The binder covers a patch of strands, adjoining loops and a spot on a helix of its target, the translation initiation factor SUI1 from Pleistophoridae. All structures and binding outcomes described here are computed rather than measured.

Target sequence: MSHELTPMDNEKQIHVRIQQIYGKKKVTTITGIEDEMITDILKELRRKLSCGGNLSKDKKVVQLQGDYSFSIGDVLGRMLGDVKIVVHGKK

Starting design, a 69-residue minibinder: SDLSPEELERRAGELFDAYWRYLDTGDAAAVVSAFPREVLRRFYEIMKKAFGFEMMEPFRREIERRLAQ

The predicted pose of the binder on its target:
């Protein structure tokens, strides 16, 4: 019957998405970070990844210049500890 | 326009990269003024339809200001 991977559910989690914006230009977006932490997490991500980044207008979404699907799980995991991180669109 | 489709795409990509410099300096006009109107218009049209990315409003308004001239 199943060696099925654990399915993603609607529990509160950190979600990472990679979007291709224009030509080869990509953005990594991160949702689910607590309001209290998100500014500090953005600063540390920009430092660790040496990338551009900002917060969305509502300050709920981290937007990073580039595709960090390879490294983002490790980096966020070390910052946030025991939290579930889901990386969408990874190949 | 005077730019080929390939050149227009390349220049729009340069504007996309330059957006991140605006985030560091806070000066939208300095970044936007380096690009001709046709590049600004192409970039603006693409970014309006982009999913999952939100351009900071002062930068968007500066492009709009240039396009309205």
């Amino acid at each position: 019957m199943s060696h099925e991977l654990t399915p993603m559910d609607n529990e509160k989690q950190i979600h990472v998405r990679i979007q291709q914006i224009y030509g080869k230009k990509k953005v990594t977006t991160i949702t689910g970070i607590e309001d209290e932490m998100i500014t500090d997490i953005l600063k540390e991500l920009r430092r660790k990844l040496s990338c551009g980044g900002n917060l969305s207008k509502d300050k709920k979404v981290v937007q990073l210049q580039g595709d960090y699907s390879f490294s983002i799980g490790d980096v966020l995991g070390r910052m946030l500890g025991d939290v579930k991180i889901v990386v969408h669109g990874k190949k | 326009s005077d730019l080929s489709p390939e050149e227009l795409e390349r220049r729009a990509g340069e504007l996309f990269d330059a957006y991140w410099r605006y985030l560091d300096t806070g000066d939208a006009a300095a970044v936007v003024s380096a690009f001709p109107r046709e590049v600004l218009r192409r970039f603006y049209e693409i970014m309006k339809k982009a999913f999952g990315f939100e351009m900071m409003e002062p930068f968007r308004r500066e492009i709009e200001r240039r396009l309205a001239q």

On the target, the covered loops include Ile21, Tyr22, Lys25 and Lys57, the strands supply Val27, Asn54 and Gln63 to Gln65, and the helix contributes Arg46. Mutations are always in the binder. Each variant is made from, and compared with, the best design so far, called the working design.

## Variant 1

Problem: What does Met47Tyr, in helix 3, do?

Solution: It is predicted to be neutral, and the working design stays. Met47 rests against target Ile21. Tyrosine could offer a similar nonpolar surface, but the variant cannot be placed reliably on the target.

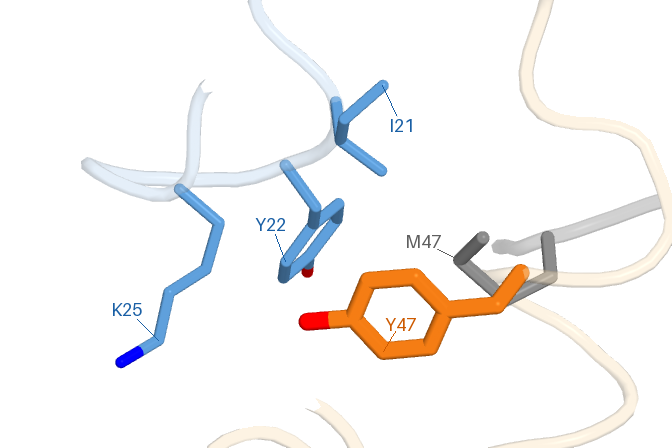
Met47Tyr near target Ile21, Tyr22 and Lys25, with the old side chain gray, the new one orange and target residues blue. Throughout, dashed lines are the polar contacts of just the one model drawn; only those that persist from model to model count as bonds in the text.

## Variant 2

Problem: How does Ala12Ile, in helix 1, fare?

Solution: The mutation is predicted to be harmless, but brings no gain and is not kept. Ala12 lies against target Tyr22. There may be room for a larger hydrophobic group, though the isoleucine's contacts are uncertain.

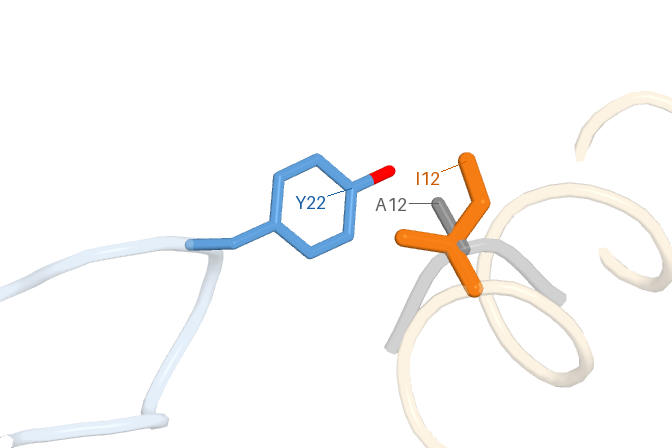
Ala12Ile beside target Tyr22.

## Variant 3

Problem: What follows from Trp20Met/Ala50Phe/Glu54Leu, in helix 1 and the loop after helix 3?

Solution: The set is computed to be unfavorable and is dropped. Trp20 covers target Gly52, Gly53, Leu64 and Gln65, Ala50 meets target Ile21, and Glu54 hydrogen-bonds to the backbone of target Lys57. Methionine lacks the broad ring, phenylalanine adds bulk, and leucine's side chain cannot hydrogen-bond. With no dependable model of the complex, any of these could be responsible.

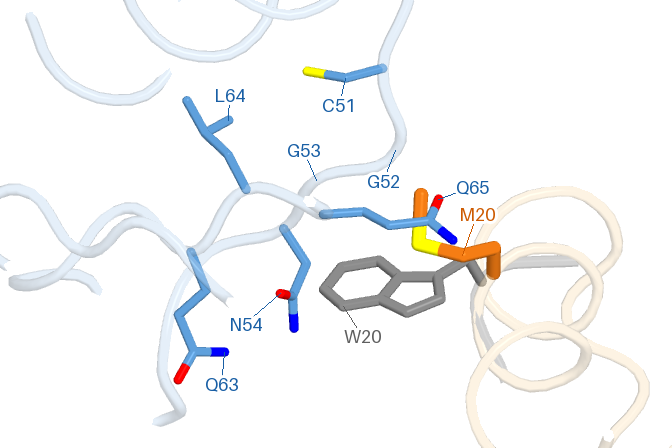
Trp20Met, overlaid on the earlier design's pose, near target Gly52, Gly53, Leu64 and Gln65.

## Variant 4

Problem: What is the effect of Glu9Lys/Asp17Tyr/Met47Phe, in helices 1 and 3?

Solution: This variant is predicted to be deleterious and is set aside. Glu9 contacts target Tyr22, Asp17 forms a salt bridge with target Lys25, and Met47 touches target Ile21. The new contacts are unresolved, but tyrosine cannot supply the salt bridge's negative charge, a plausible cost.

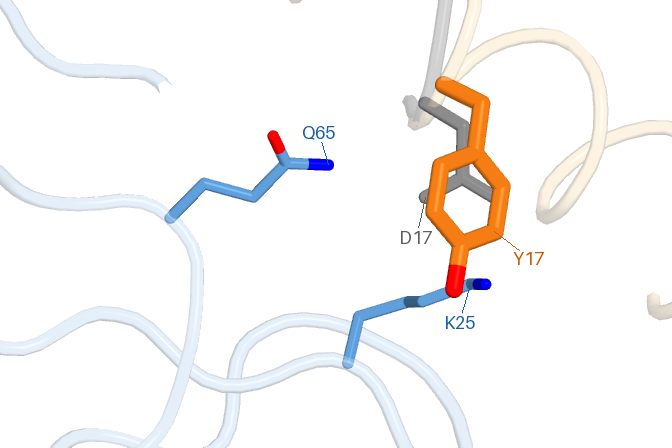
Asp17Tyr, superimposed on the earlier design's pose, with target Lys25 and Gln65.

## Variant 5

Problem: What happens with Asp17Asn alone?

Solution: It is predicted to be harmful, so Asp17 stays. Asparagine has nearly the shape of aspartate but no charge to pair with target Lys25. Although the variant's placement is uncertain, this isolated change suggests that the charge matters.

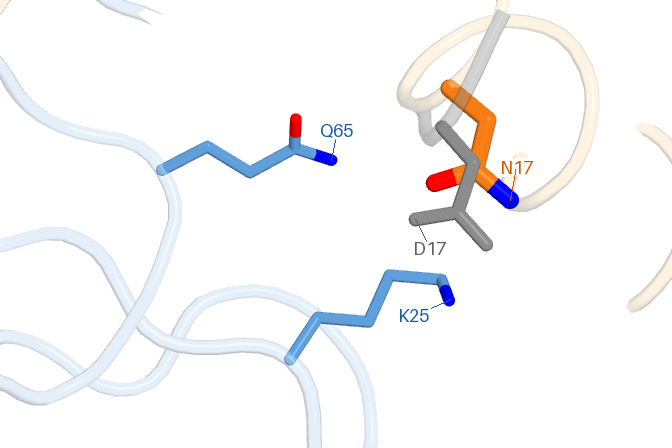
Asp17Asn with target Lys25 and Gln65.

## Variant 6

Problem: How does Glu9Gln/Asp17Gln/Tyr19Phe, all in helix 1, compare?

Solution: The combination is predicted to be damaging and is discarded. It neutralizes Glu9 beside target Tyr22 and removes the hydroxyl from Tyr19, which grazes target Asn54. No trustworthy pose emerges, but losing the charge opposite target Lys25 again fits the result.

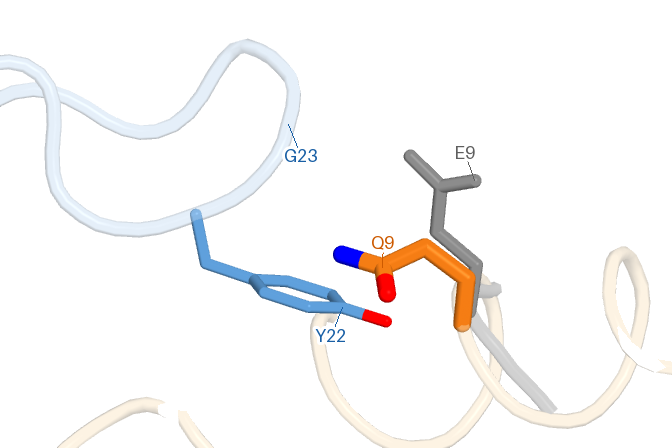
Glu9Gln, laid over the earlier design's pose, near target Tyr22 and Gly23.

## Variant 7

Problem: Does Phe51Tyr, in the loop after helix 3, change the prediction?

Solution: It is predicted to be tolerated, without benefit, and is not adopted. Phe51 only brushes target Gln19 and Ile21. An added hydroxyl may matter little at this margin, though its position is unclear.

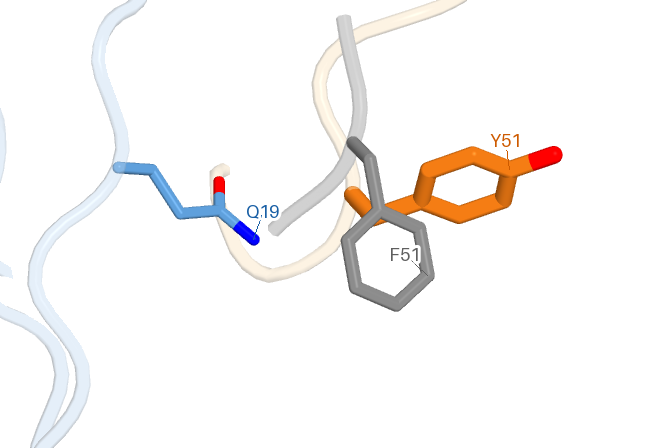
Phe51Tyr beside target Gln19.

## Variant 8

Problem: What comes of Ala12Met/Phe16Arg/Leu23Phe, along helix 1?

Solution: Together they are computed to be unfavorable, and none is kept. Phe16 sits against target Ile21, Lys25 and Val27, while Ala12 and Leu23 meet target Tyr22 and Asn54, respectively. Arginine may be ill suited to a nonpolar patch beside a lysine, but the new arrangement is unknown and no mutation is isolated.

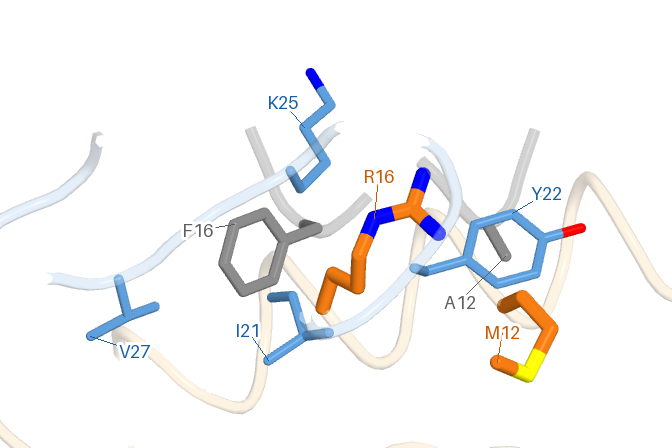
Phe16Arg and Ala12Met with target Ile21, Tyr22, Lys25 and Val27.

## Variant 9

Problem: What does Leu8Gly/Phe16His/Leu23Tyr do in the same helix?

Solution: It is predicted to be deleterious and is left behind. Leu8 hardly reaches target Tyr22, but glycine can destabilize a helix. Histidine offers target Val27 a smaller, more polar ring, and tyrosine adds bulk near target Asn54. Without a reliable pose, these remain possible causes.

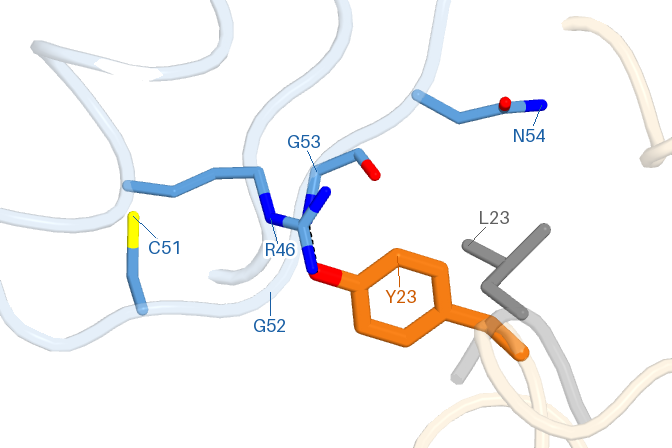
Leu23Tyr near target Arg46, Gly53 and Asn54.

## Variant 10

Problem: How does Leu8Phe/Arg42Tyr/Ile46Leu, in helices 1 and 3, fare?

Solution: The net effect is predicted to be neutral, leaving the working design unchanged. Ile46 leans on target Tyr22, which Leu8 and Arg42 merely skim. The surroundings of that ring may accept varied side chains, although the new contacts cannot be assigned.

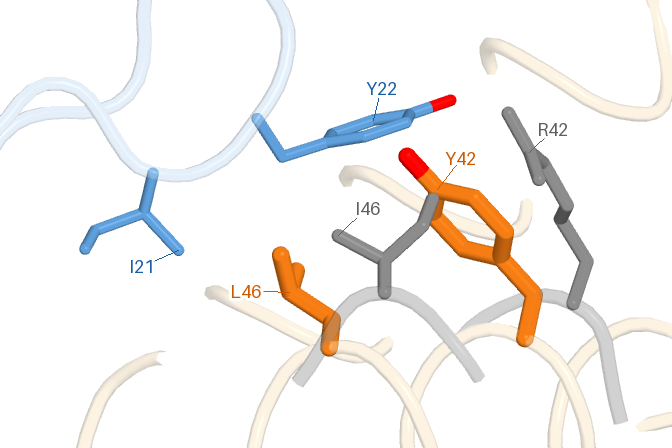
Ile46Leu and Arg42Tyr with target Ile21 and Tyr22.

## Variant 11

Problem: What results from Ala12Phe/Trp20Tyr/Phe51Asn, in helix 1 and the loop after helix 3?

Solution: The variant is predicted to be harmful and is not retained. Target Gly52 and Gly53 have no side chains, leaving backbone that tryptophan may cover better than tyrosine. Extra bulk near target Tyr22 or the loss of binder Phe51 could also contribute; the model is too uncertain to say.

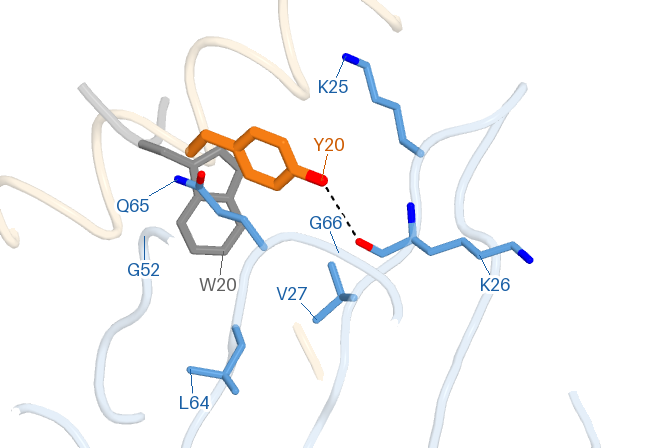
Trp20Tyr near target Val27, Gly52, Leu64 and Gln65.

## Variant 12

Problem: What is the effect of Phe16Trp/Met47Tyr/Met56Asp, in helix 1, helix 3 and the following loop?

Solution: It is predicted to be strongly beneficial and becomes the working design. Trp16 keeps target Lys25 and Val27 as partners but gives up Ile21. Tyr47 reaches target Tyr22 as well as Ile21. Asp56 hydrogen-bonds to target Asn54, which Met56 only grazed.

Elsewhere, binder Arg42 gains a hydrogen bond to target Tyr22, while Glu9's backbone hydrogen bond and Ala12's packing with that residue disappear, as does Phe53's packing against target Gln63. Broader aromatic surfaces and new polar pairings may explain the gain. Met47Tyr alone is predicted to be neutral, so the other mutations or the combination seem necessary.

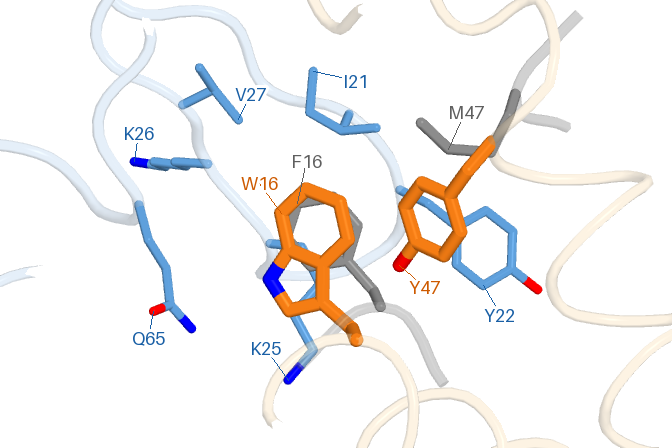
Phe16Trp and Met47Tyr with target Ile21, Tyr22, Lys25 and Val27.

## Variant 13

Problem: What happens with Ile46Ala/Ala50Ile/Glu54Ile, in helix 3 and the following loop?

Solution: This set is predicted to be severely damaging and is rejected. Ala46 still touches target Tyr22, and Ile50 presses against target Gln19 and Ile21, where alanine only brushed Ile21. Ile54 meets target Ser56 and Gln63 but lacks Glu54's hydrogen bonds to target Lys57 and Gln63.

Binder Ala12 and Trp16 gain packing, yet hydrogen bonds vanish from Glu9 and Arg42 to target Tyr22, and from Asp17 to target Gln65. The added nonpolar contact apparently cannot replace these polar links, and bulk at position 50 may also shift the fit.

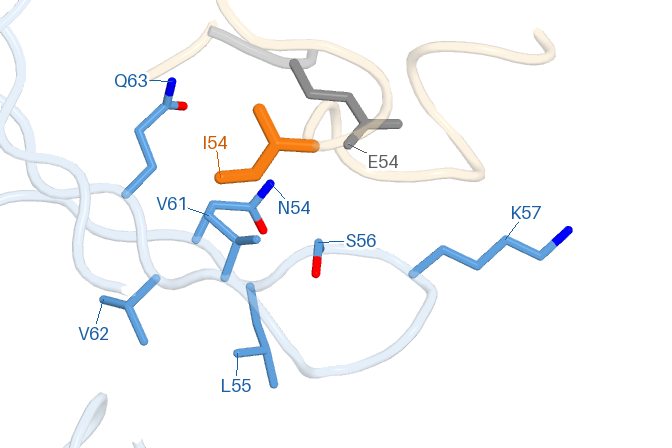
Glu54Ile near target Ser56, Lys57 and Gln63.

## Variant 14

Problem: How does Ala12Ile/Lys48Ala/Arg60Lys, in helices 1, 3 and 4, compare?

Solution: The trio is predicted to be advantageous and is carried forward. Ile12 reaches target Tyr22, which Ala12 no longer touched steadily. Positions 48 and 60 make no lasting target contact before or after. Binder Ala50 settles against target Ile21, while Arg42 and Asp56 lose their hydrogen bonds to target Tyr22 and Asn54.

Restored packing on the tyrosine ring is a plausible cause. However, Ala12Ile alone is predicted to be neutral in the starting design, so the changed background or its companion mutations probably matter.

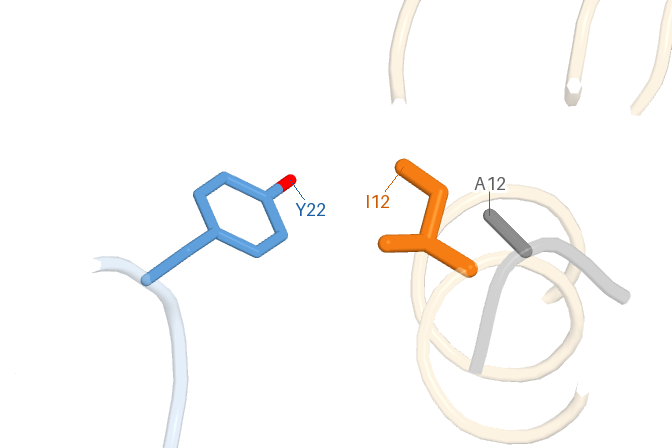
Ala12Ile with target Tyr22.

## Variant 15

Problem: What does Arg42Ala, in helix 3, do?

Solution: It is computed to be favorable and joins the working design. Arg42 by now only skims target Tyr22, and alanine makes no steady target contact. Removing a long, charged side chain with little to do may help, but the contacts do not explain the gain.

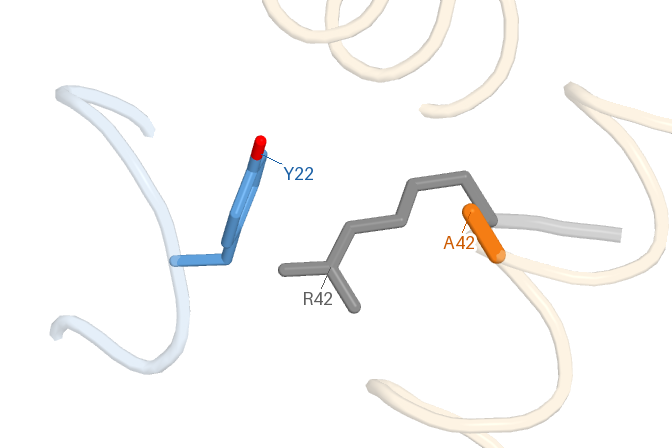
Arg42Ala near target Tyr22.

## Variant 16

Problem: What follows from Ala50Lys, in the loop after helix 3?

Solution: The mutation is predicted to be very harmful, so Ala50 stays. Both side chains lie against target Ile21, so contacts alone give no explanation. A long, charged residue may crowd this nonpolar spot or be costly to bury. Crowding would also fit the variants carrying phenylalanine or isoleucine here.

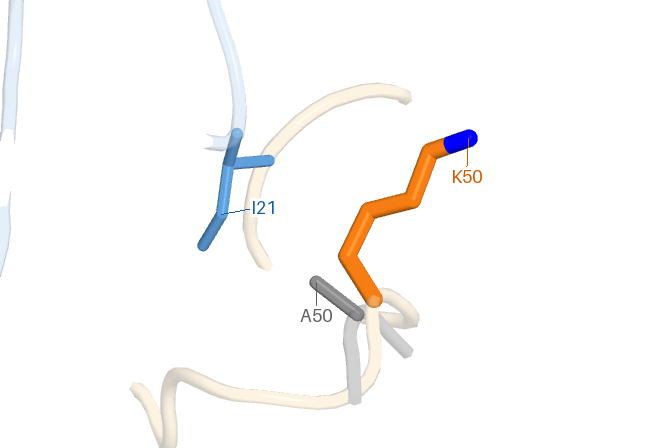
Ala50Lys beside target Ile21.

## What the predictions favor

The best design is variant 15, which carries Ala12Ile/Phe16Trp/Arg42Ala/Met47Tyr/Lys48Ala/Met56Asp/Arg60Lys. It is predicted to be far better than the start, and its interface is modelled with confidence.

Final sequence: SDLSPEELERRIGELWDAYWRYLDTGDAAAVVSAFPREVLRAFYEIYAKAFGFEMDEPFKREIERRLAQ

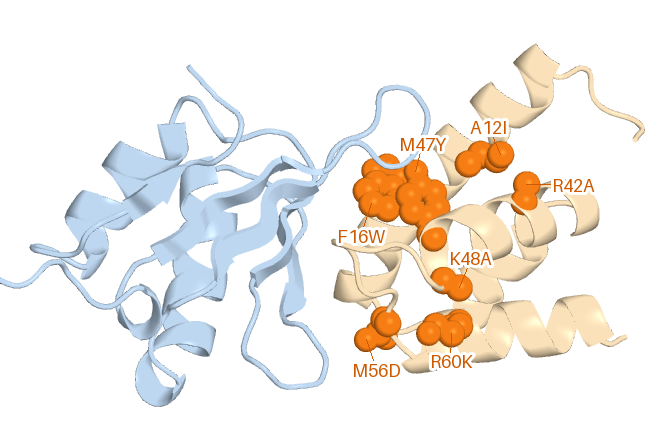
The whole final complex, with the target pale blue, the binder pale orange and side chains that differ from the start as orange spheres.

The predictions favor broad aromatic side chains on binder helix 1: Trp16 against target Lys25 and Val27, and Trp20 across target Val27, Gly52, Gly53 and Gln63 to Gln65. They also favor nonpolar cover for the nearby target loop, with binder Ile12 and Ile46 on Tyr22, and binder Tyr47, Ala50 and Phe53 on Ile21. Much of this rests on modelled contacts and grouped mutations.

Acidic binder residues complete the interface. Asp17 pairs with target Lys25 and hydrogen-bonds to Gln65, Glu54 hydrogen-bonds to target Lys57 and, through its own backbone, to Gln63, and Asp24, never varied, pairs with target Arg46.

Single mutations give the clearest guidance, favoring a negative charge at position 17, alanine over arginine at 42 and alanine over lysine at 50. Grouped mutations further suggest avoiding bulk at 50, arginine or histidine at 16, smaller side chains at 20 and hydrophobic replacements at 54.